# Design review: a nanobody against an Exiguobacterium polysaccharide deacetylase family protein

Target sequence: MFTPEQQSITTGKSITEVPVVNMEKARVEKWNGVTKKVAYLTFEDGPSALTPDLLRTLDQLQTRATFFYLGSQVEAFPQEVKATAKAGHYIGLHGETHDYDTLYEKGKYVSEMQSVQKKIHELTKLTPHLTRPPYGSDPGITKKMASAIHSADFRVWDWSIDSMDWYYKDSAKEVANTVIRRAERPFEIILLHEQPQAIKALPAIVAGLQKKGYQFAIYDEDFHIPYNFTQHSNL

Starting nanobody, numbered sequentially along the chain: QVQLQESGGGLVQPGGSLRLSCAASGTGDYFARSGWYRQAPGKERELVASIMYYGIIRYAESVEGRFTISRDNVKNTLYLQMNSLKPEDTAMYYCRDFSGGSWGQGTQVTVSS

Computed backbone of the complex, before any changes:
């Protein structure tokens, strides 16, 4: 899709027929001492064969998202990585192996994130620093590991809402209801995966959260909001 | 916010069995990522067993083949079945929800020789 600077938002037009949709880069902000309500749609484990359908759905909803890519999937789906970046989504890092022992017992978290960062850079020229820990940061990220992650200039985002799309494999309705029911805080970070039920749930999720007063944003490296299960201060 | 309460601890002889339970209350899916820790007197709290997404289960080497973690999503309860108990298993046992970072208050297990 489009850089925010290339056009104003145009309603009613197909992305395939209109150049760049100018999507406002949103972040958690304060005004009059009150934080605006912001939701982050996040997708793990991609890219995949479903990435084109997911990007098309997000474009139809005029919503951008934050992705956490695995290095092996980046190698398998390089065009999808480029398309995700071109559409103006944020691409973060999800490691290489998705293997608990390798990442946390053998301590390969930083090296795996550096490896996938390089692969993404080669394809997009972006150098993202946000990581999503496979299986979540707790219990795997120890205090020592957190120091190493910080020293390597990485950040860590877990999630505030688990959509449970991994559990509700046949029910987009249950996925959407889970997200909408749990949304209550001034900001929400929503865990989703590139799965048919998650993609099908997106229209209901977006509509339901908008009715609750949320606007959607992507991760902004200039305004990192710490959110991790370990509560280590540097992530 | 989740609240966790352990139960099922007690005094047993070596070779005996206990089943620990951890009841969760509050909103959300509190046992998608959860585990059992233990803390013996004078030692650090250590992870004993964990259950993650997709039912992935891991155990500390010291309890291999003797302990079984499980969960009941209907009852919103996490279990630890402890068999062939040894004196070195004596500890305060805690459950933890890894997503919220919540701990229970603990339940004491004592294996007397």
């Amino acid at each position: 899709m489009f850089t925010p600077e290339q056009q104003s938002i145009t309603t009613g037009k197909s992305i395939t027929e209109v150049p760049v949709v100018n999507m406002e880069k949103a972040r958690v902000e304060k005004w009059n001492g009150v934080t605006k309500k912001v939701a982050y749609l996040t997708f793990e484990d991609g890219p995949s064969a479903l990435t084109p359908d997911l990007l098309r759905t997000l474009d139809q909803l005029q919503t951008r998202a934050t992705f956490f890519y695995l290095g092996s999937q980046v190698e398998a789906f390089p065009q999808e990585v480029k398309a995700t970046a071109k559409a103006g989504h944020y691409i973060g890092l999800h490691g290489e192996t998705h293997d608990y022992d390798t990442l946390y017992e053998k301590g390969k978290y930083v090296s795996e994130m550096q490896s996938v960062q390089k692969k993404i850079h080669e394809l997009t020229k972006l150098t993202p620093h946000l990581t999503r820990p496979p299986y979540g940061s707790d219990p795997g990220i120890t205090k020592k590991m957190a120091s190493a992650i910080h020293s390597a200039d990485f950040r860590v985002w877990d999630w505030s809402i688990d959509s449970m799309d991994w559990y509700y494999k046949d029910s987009a309705k249950e996925v959407a209801n889970t997200v909408i029911r749990r949304a209550e805080r001034p900001f929400e970070i929503i865990l989703l995966h590139e799965q048919p039920q998650a993609i099908k749930a997106l229209p209901a999720i977006v509509a339901g959260l908008q009715k609750k007063g949320y606007q959607f944003a992507i991760y902004d490296e200039d305004f990192h909001i710490p959110y991790n299960f370990t509560q280590h201060s540097n992530l | 916010q989740v609240q966790l309460q352990e139960s099922g601890g007690g005094l047993v002889q070596p070779g005996g069995s206990l089943r620990l339970s951890c009841a969760a209350s509050g909103t959300g899916d509190y046992f998608a990522r959860s585990g059992w820790y233990r803390q013996a007197p004078g030692k650090e709290r250590e992870l004993v067993a964990s259950i993650m997404y997709y039912g992935i289960i891991r155990y500390a080497e010291s309890v291999e083949g003797r302990f079984t973690i499980s969960r009941d999503n209907v009852k919103n309860t996490l279990y630890l079945q402890m068999n062939s108990l040894k004196p070195e298993d004596t500890a305060m046992y805690y459950c933890r929800d890894f997503s919220g970072g919540s701990w229970g208050q603990g339940t004491q297990v004592t294996v007397s020789s």

All structures and binding effects described here were computed, and none was measured.

## 1. Ser99Pro

Ser99Pro, in the nanobody's CDR3, was predicted to bind more weakly than the starting design, which remained the baseline. Ser99 had rested against target Phe229, whereas the mutant could not be placed on the target with confidence. The loop may need a small residue with an unconstrained backbone here, but there were no reliable new contacts to confirm that.

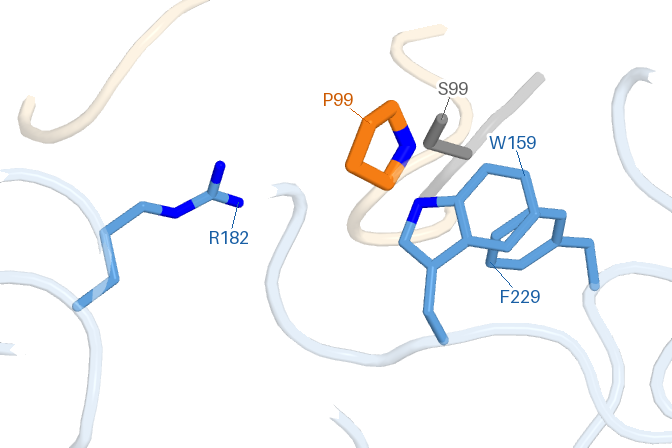
Ser99Pro, with the old side chain in gray, the new one in orange, and target Trp159, Arg182 and Phe229 in blue. Only one of the repeated predictions is pictured each time, with dashes for its possible hydrogen bonds; a bond that most other predictions lack is treated as absent in the text.

## 2. Gly28Pro

Gly28Pro, in CDR1, was predicted to be harmless but no improvement, and it was not kept. Gly28 had only grazed target Arg182, and proline made no lasting contact. This position at the edge of the interface apparently tolerated a stiffer backbone.

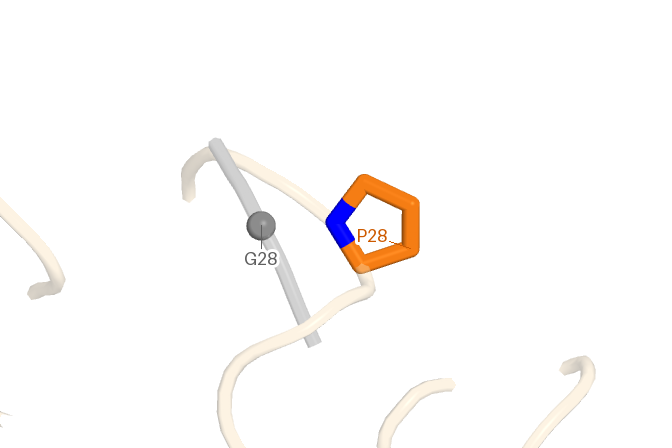
Gly28Pro, with the old binder laid onto the new pose and no target residue near enough to draw.

## 3. Met52Phe

Met52Phe, in CDR2, was favored by the calculation and became the baseline. Methionine had packed against target Pro139 alone. Phenylalanine kept that contact and also reached target Tyr100 and Tyr135. Tyrosine and proline rings offer good surfaces for a hydrophobic side chain, and bridging all three probably accounted for the gain.

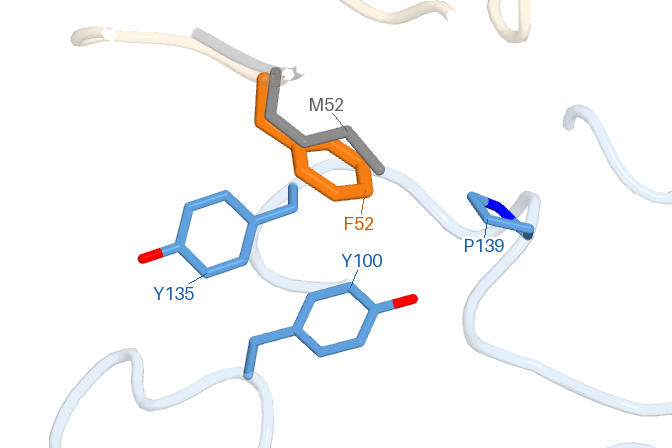
Met52Phe with target Tyr100, Tyr135 and Pro139.

## 4. Ala32Leu

Ala32Leu, in CDR1, left predicted binding about the same, so alanine stayed. Ala32 had lain against target Trp166, and the longer leucine touched both Trp166 and Met164. There was evidently room for a larger nonpolar group, but the added contact brought no clear benefit.

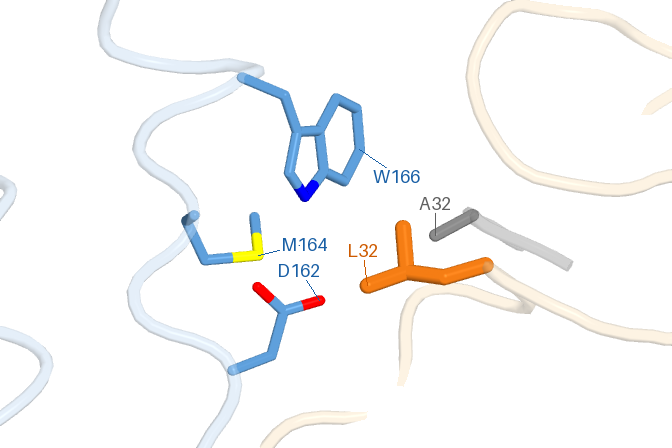
Ala32Leu with target Asp162, Met164 and Trp166.

## 5. Gly28Ile

Gly28Ile was expected to help and was carried forward. Like proline before it, isoleucine gave up glycine's faint contact with target Arg182 and formed no steady one of its own. This time, however, nearby binder Tyr30 gained packing against target Trp166. Isoleucine may have changed how CDR1 lay on the target, since its own contacts did not explain the result.

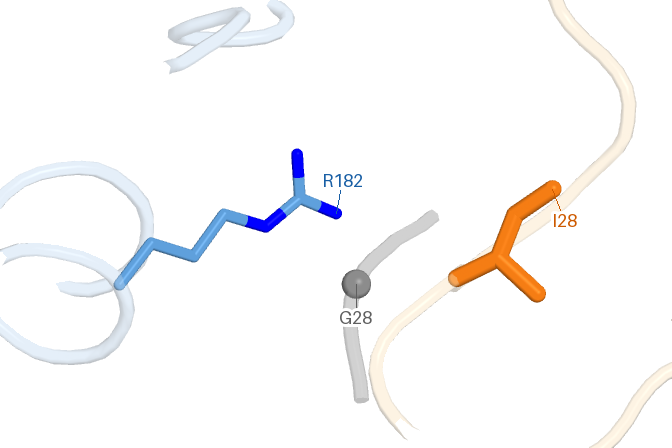
Gly28Ile with target Arg182.

## 6. Ser99Trp

Ser99Trp was predicted to be very harmful, and the baseline kept its serine. Where Ser99 had sat against target Phe229, the tryptophan mutant yielded no trustworthy pose. Together with the proline result, this suggested a tight spot in CDR3 that accepts neither a bulky ring system nor a constrained backbone.

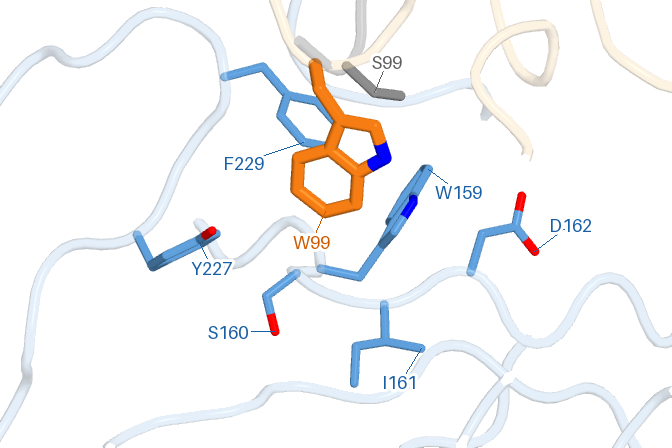
Ser99Trp laid onto the earlier design's pose, with target residues including Trp159, Tyr227 and Phe229.

## 7. Phe52Ile

Phe52Ile came out about level with the baseline by the score and was not adopted. Isoleucine reached the same target residues as phenylalanine, namely Tyr100, Tyr135 and Pro139, which suggested that this coverage mattered more than an aromatic ring.

Elsewhere, binder Tyr53 gained a hydrogen bond to target Trp166, binder Asp29 lost a salt bridge to target Arg181, and binder Tyr30 came away from target Trp166 and Tyr167. These changes may have offset one another or counted for little.

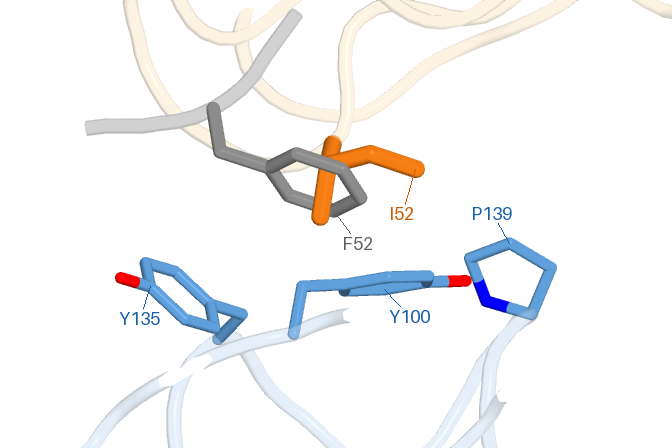
Phe52Ile with target Tyr100, Tyr135 and Pro139.

## 8. Ile56Leu

With Ile56Leu, in CDR2, the nanobody was predicted to bind more tightly, and this mutant became the baseline. Isoleucine had touched only target Tyr135, while leucine lay against both Tyr135 and Tyr100. The two side chains are the same size, so moving the branch farther from the backbone probably gave a better fit to the pair of tyrosines.

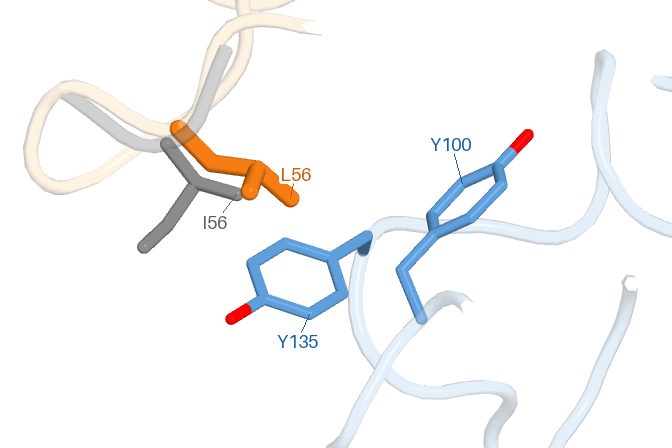
Ile56Leu with target Tyr100 and Tyr135.

## 9. Tyr54Asp

Tyr54Asp, also in CDR2, was superior by the score and was kept. Tyrosine had leaned on target Trp166. Aspartate instead packed against target Tyr135 and formed a hydrogen bond with it. Neighboring binder Tyr53 also picked up Tyr135, while losing its contact with target Trp159 and its hydrogen bond to target Asp162.

A short hydrogen-bond acceptor suits a tyrosine partner, and the closer engagement of Tyr135 plausibly outweighed the losses. The effect of the new bond could not be separated from the changes at Tyr53.

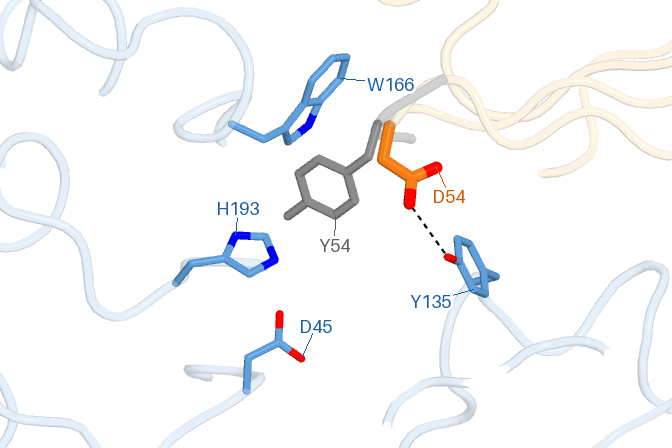
Tyr54Asp with target Asp45, Tyr135, Trp166 and His193.

## 10. Arg58Phe

Arg58Phe, in CDR2, was strongly disfavored by the calculation and was dropped. Arginine had packed against target Tyr100 and Glu105 and formed salt bridges with Asp101 and Glu105, all in a helical part of the target. The mutant had no reliable bound pose. A neutral ring cannot pair with carboxylates, so losing the salt bridges was the likely cause.

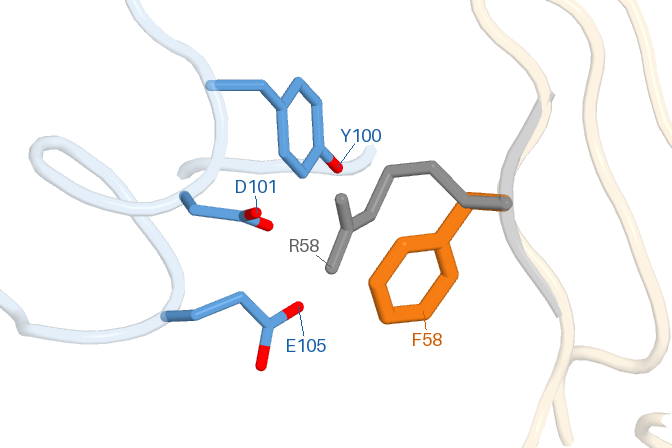
Arg58Phe laid onto the earlier design's pose, with target Tyr100, Asp101 and Glu105.

## 11. Arg58Tyr

Arg58Tyr was expected to hurt badly, and the baseline stood. Tyrosine lost arginine's salt bridges and met target Pro139 instead, as the nanobody settled into a different pose. Binder Arg33 also lost its packing against target Gly136, Trp159 and Phe229.

In the new pose, binder Thr27 touched target Arg181, binder Tyr37 hydrogen-bonded to target Asp138, and binder Glu44 formed a salt bridge with target Lys143. These gains did not compensate, and the shift suggested that Arg58 helped to orient the whole nanobody.

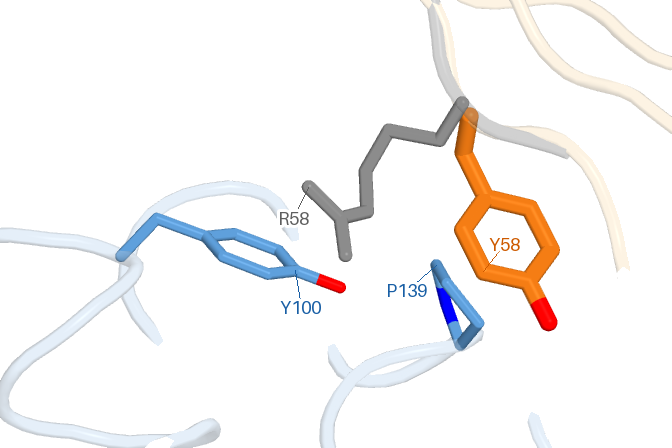
Arg58Tyr with target Tyr100 and Pro139, the old binder laid onto the new pose.

## 12. Phe52Leu

Phe52Leu was predicted to bind far more weakly, so phenylalanine stayed. Leucine held on to target Tyr100 and Tyr135 but no longer reached Pro139, and binder Asp54 lost both its hydrogen bond and its packing with target Tyr135.

Isoleucine, which is the same size, had covered all three residues without penalty, so shape seemed to matter more than bulk. That comparison was imperfect, because isoleucine was tried before Leu56 and Asp54 entered the binder.

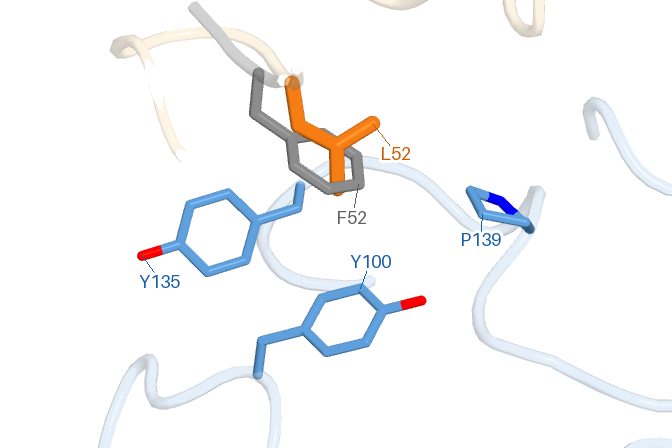
Phe52Leu with target Tyr100, Tyr135 and Pro139.

## 13. Arg58Glu

Arg58Glu was far inferior by the score and was not kept. Glutamate still touched target Tyr100, but the salt bridges were gone and its negative charge sat close to target Glu105. Repulsion probably added to the cost, although the similarly poor neutral replacements pointed to the missing positive charge as the shared problem.

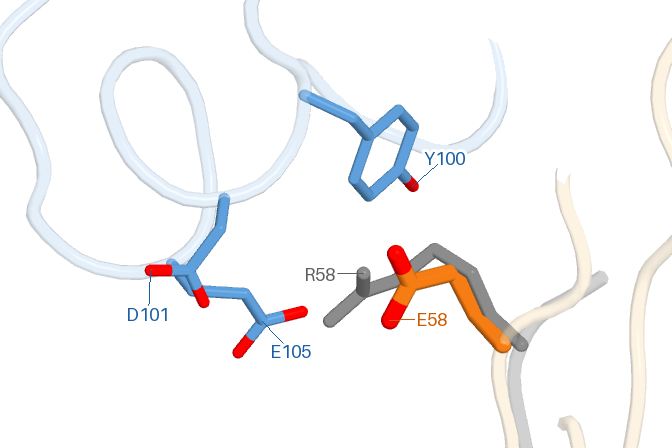
Arg58Glu with target Tyr100, Asp101 and Glu105.

## 14. Arg96Lys

Arg96Lys, in CDR3, was predicted to be harmless, with no gain, and the baseline retained arginine. Lysine preserved the salt bridge to target Asp138. A positive charge on a long side chain appeared to suffice, whether it came from a guanidinium or an amino group.

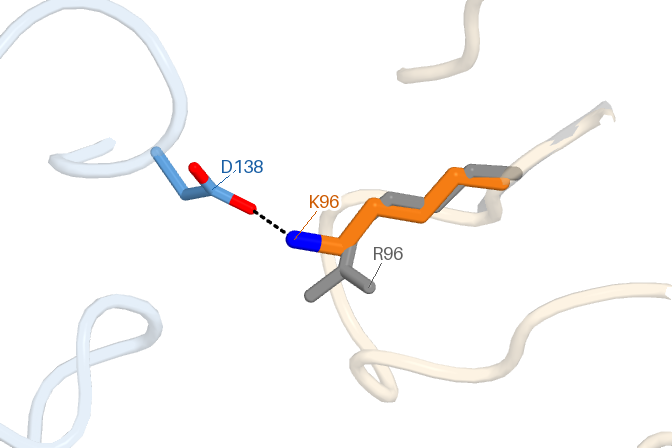
Arg96Lys with target Asp138.

## 15. Arg33Ala

Arg33Ala, in CDR1, was disfavored by the calculation and was not carried forward. Arginine had hydrogen-bonded to the backbone of target Tyr135 and Asp138 while lying against Gly136, Trp159 and Phe229. Alanine made no persistent contact, and new packing between binder Tyr53 and target His98 did not make up the difference. The site probably rewarded both arginine's reach and its hydrogen-bond donors.

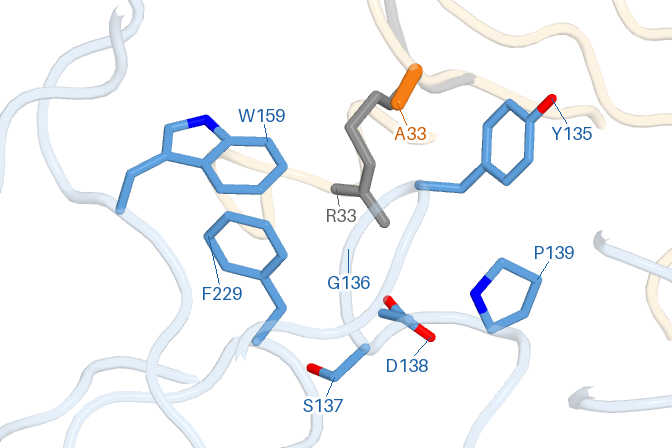
Arg33Ala with target residues including Tyr135, Gly136, Asp138, Trp159 and Phe229.

## The final design

The best design combined Gly28Ile/Met52Phe/Tyr54Asp/Ile56Leu. It was predicted to bind far more tightly than the starting nanobody, and its interface was modelled with confidence.

Final sequence: QVQLQESGGGLVQPGGSLRLSCAASGTIDYFARSGWYRQAPGKERELVASIFYDGLIRYAESVEGRFTISRDNVKNTLYLQMNSLKPEDTAMYYCRDFSGGSWGQGTQVTVSS

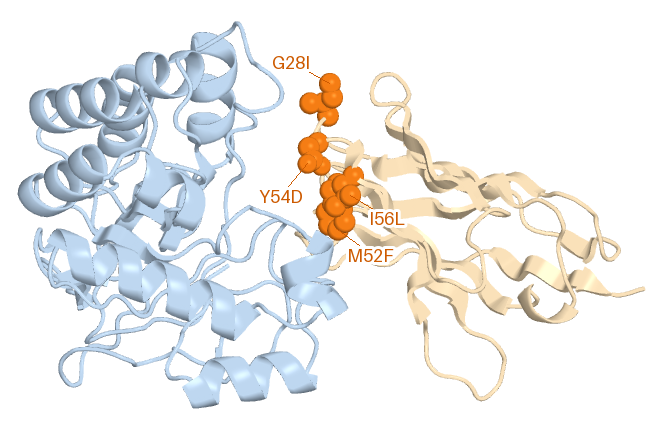
The whole final complex, with the target in pale blue, the binder in pale orange and the side chains of Gly28Ile/Met52Phe/Tyr54Asp/Ile56Leu as orange spheres.

## What this target wants from a binder

The predictions favored close coverage of target Tyr100, Tyr135 and Pro139 by CDR2. Binder position 52 did best with a hydrophobic side chain that reached all three, as phenylalanine did and as isoleucine did in an earlier baseline. Leucine at 56 spanned both tyrosines, and aspartate at 54 added a hydrogen bond to Tyr135.

Around that patch, the calculation favored keeping long, positively charged side chains. Binder Arg58 paired with target Asp101 and Glu105, and binder Arg33 held the backbone of the target's Tyr135 to Asp138 loop. Either arginine or lysine at binder position 96 served for target Asp138.

Isoleucine was favored at binder position 28, probably for an indirect reason, while extra bulk at 32 added nothing. Other contacts in the final model were never probed by mutation: binder Asp29 with target Met164 and Arg182, framework Leu47 with target Pro139, binder Tyr53 with target Tyr135 and Trp166, and binder Phe98 with target Asp138 and Pro139.

In the binder, the predictions argued most strongly against aromatic or acidic residues at 58, leucine at 52 and tryptophan at 99. They also disfavored proline at 99 and shortening Arg33 to alanine.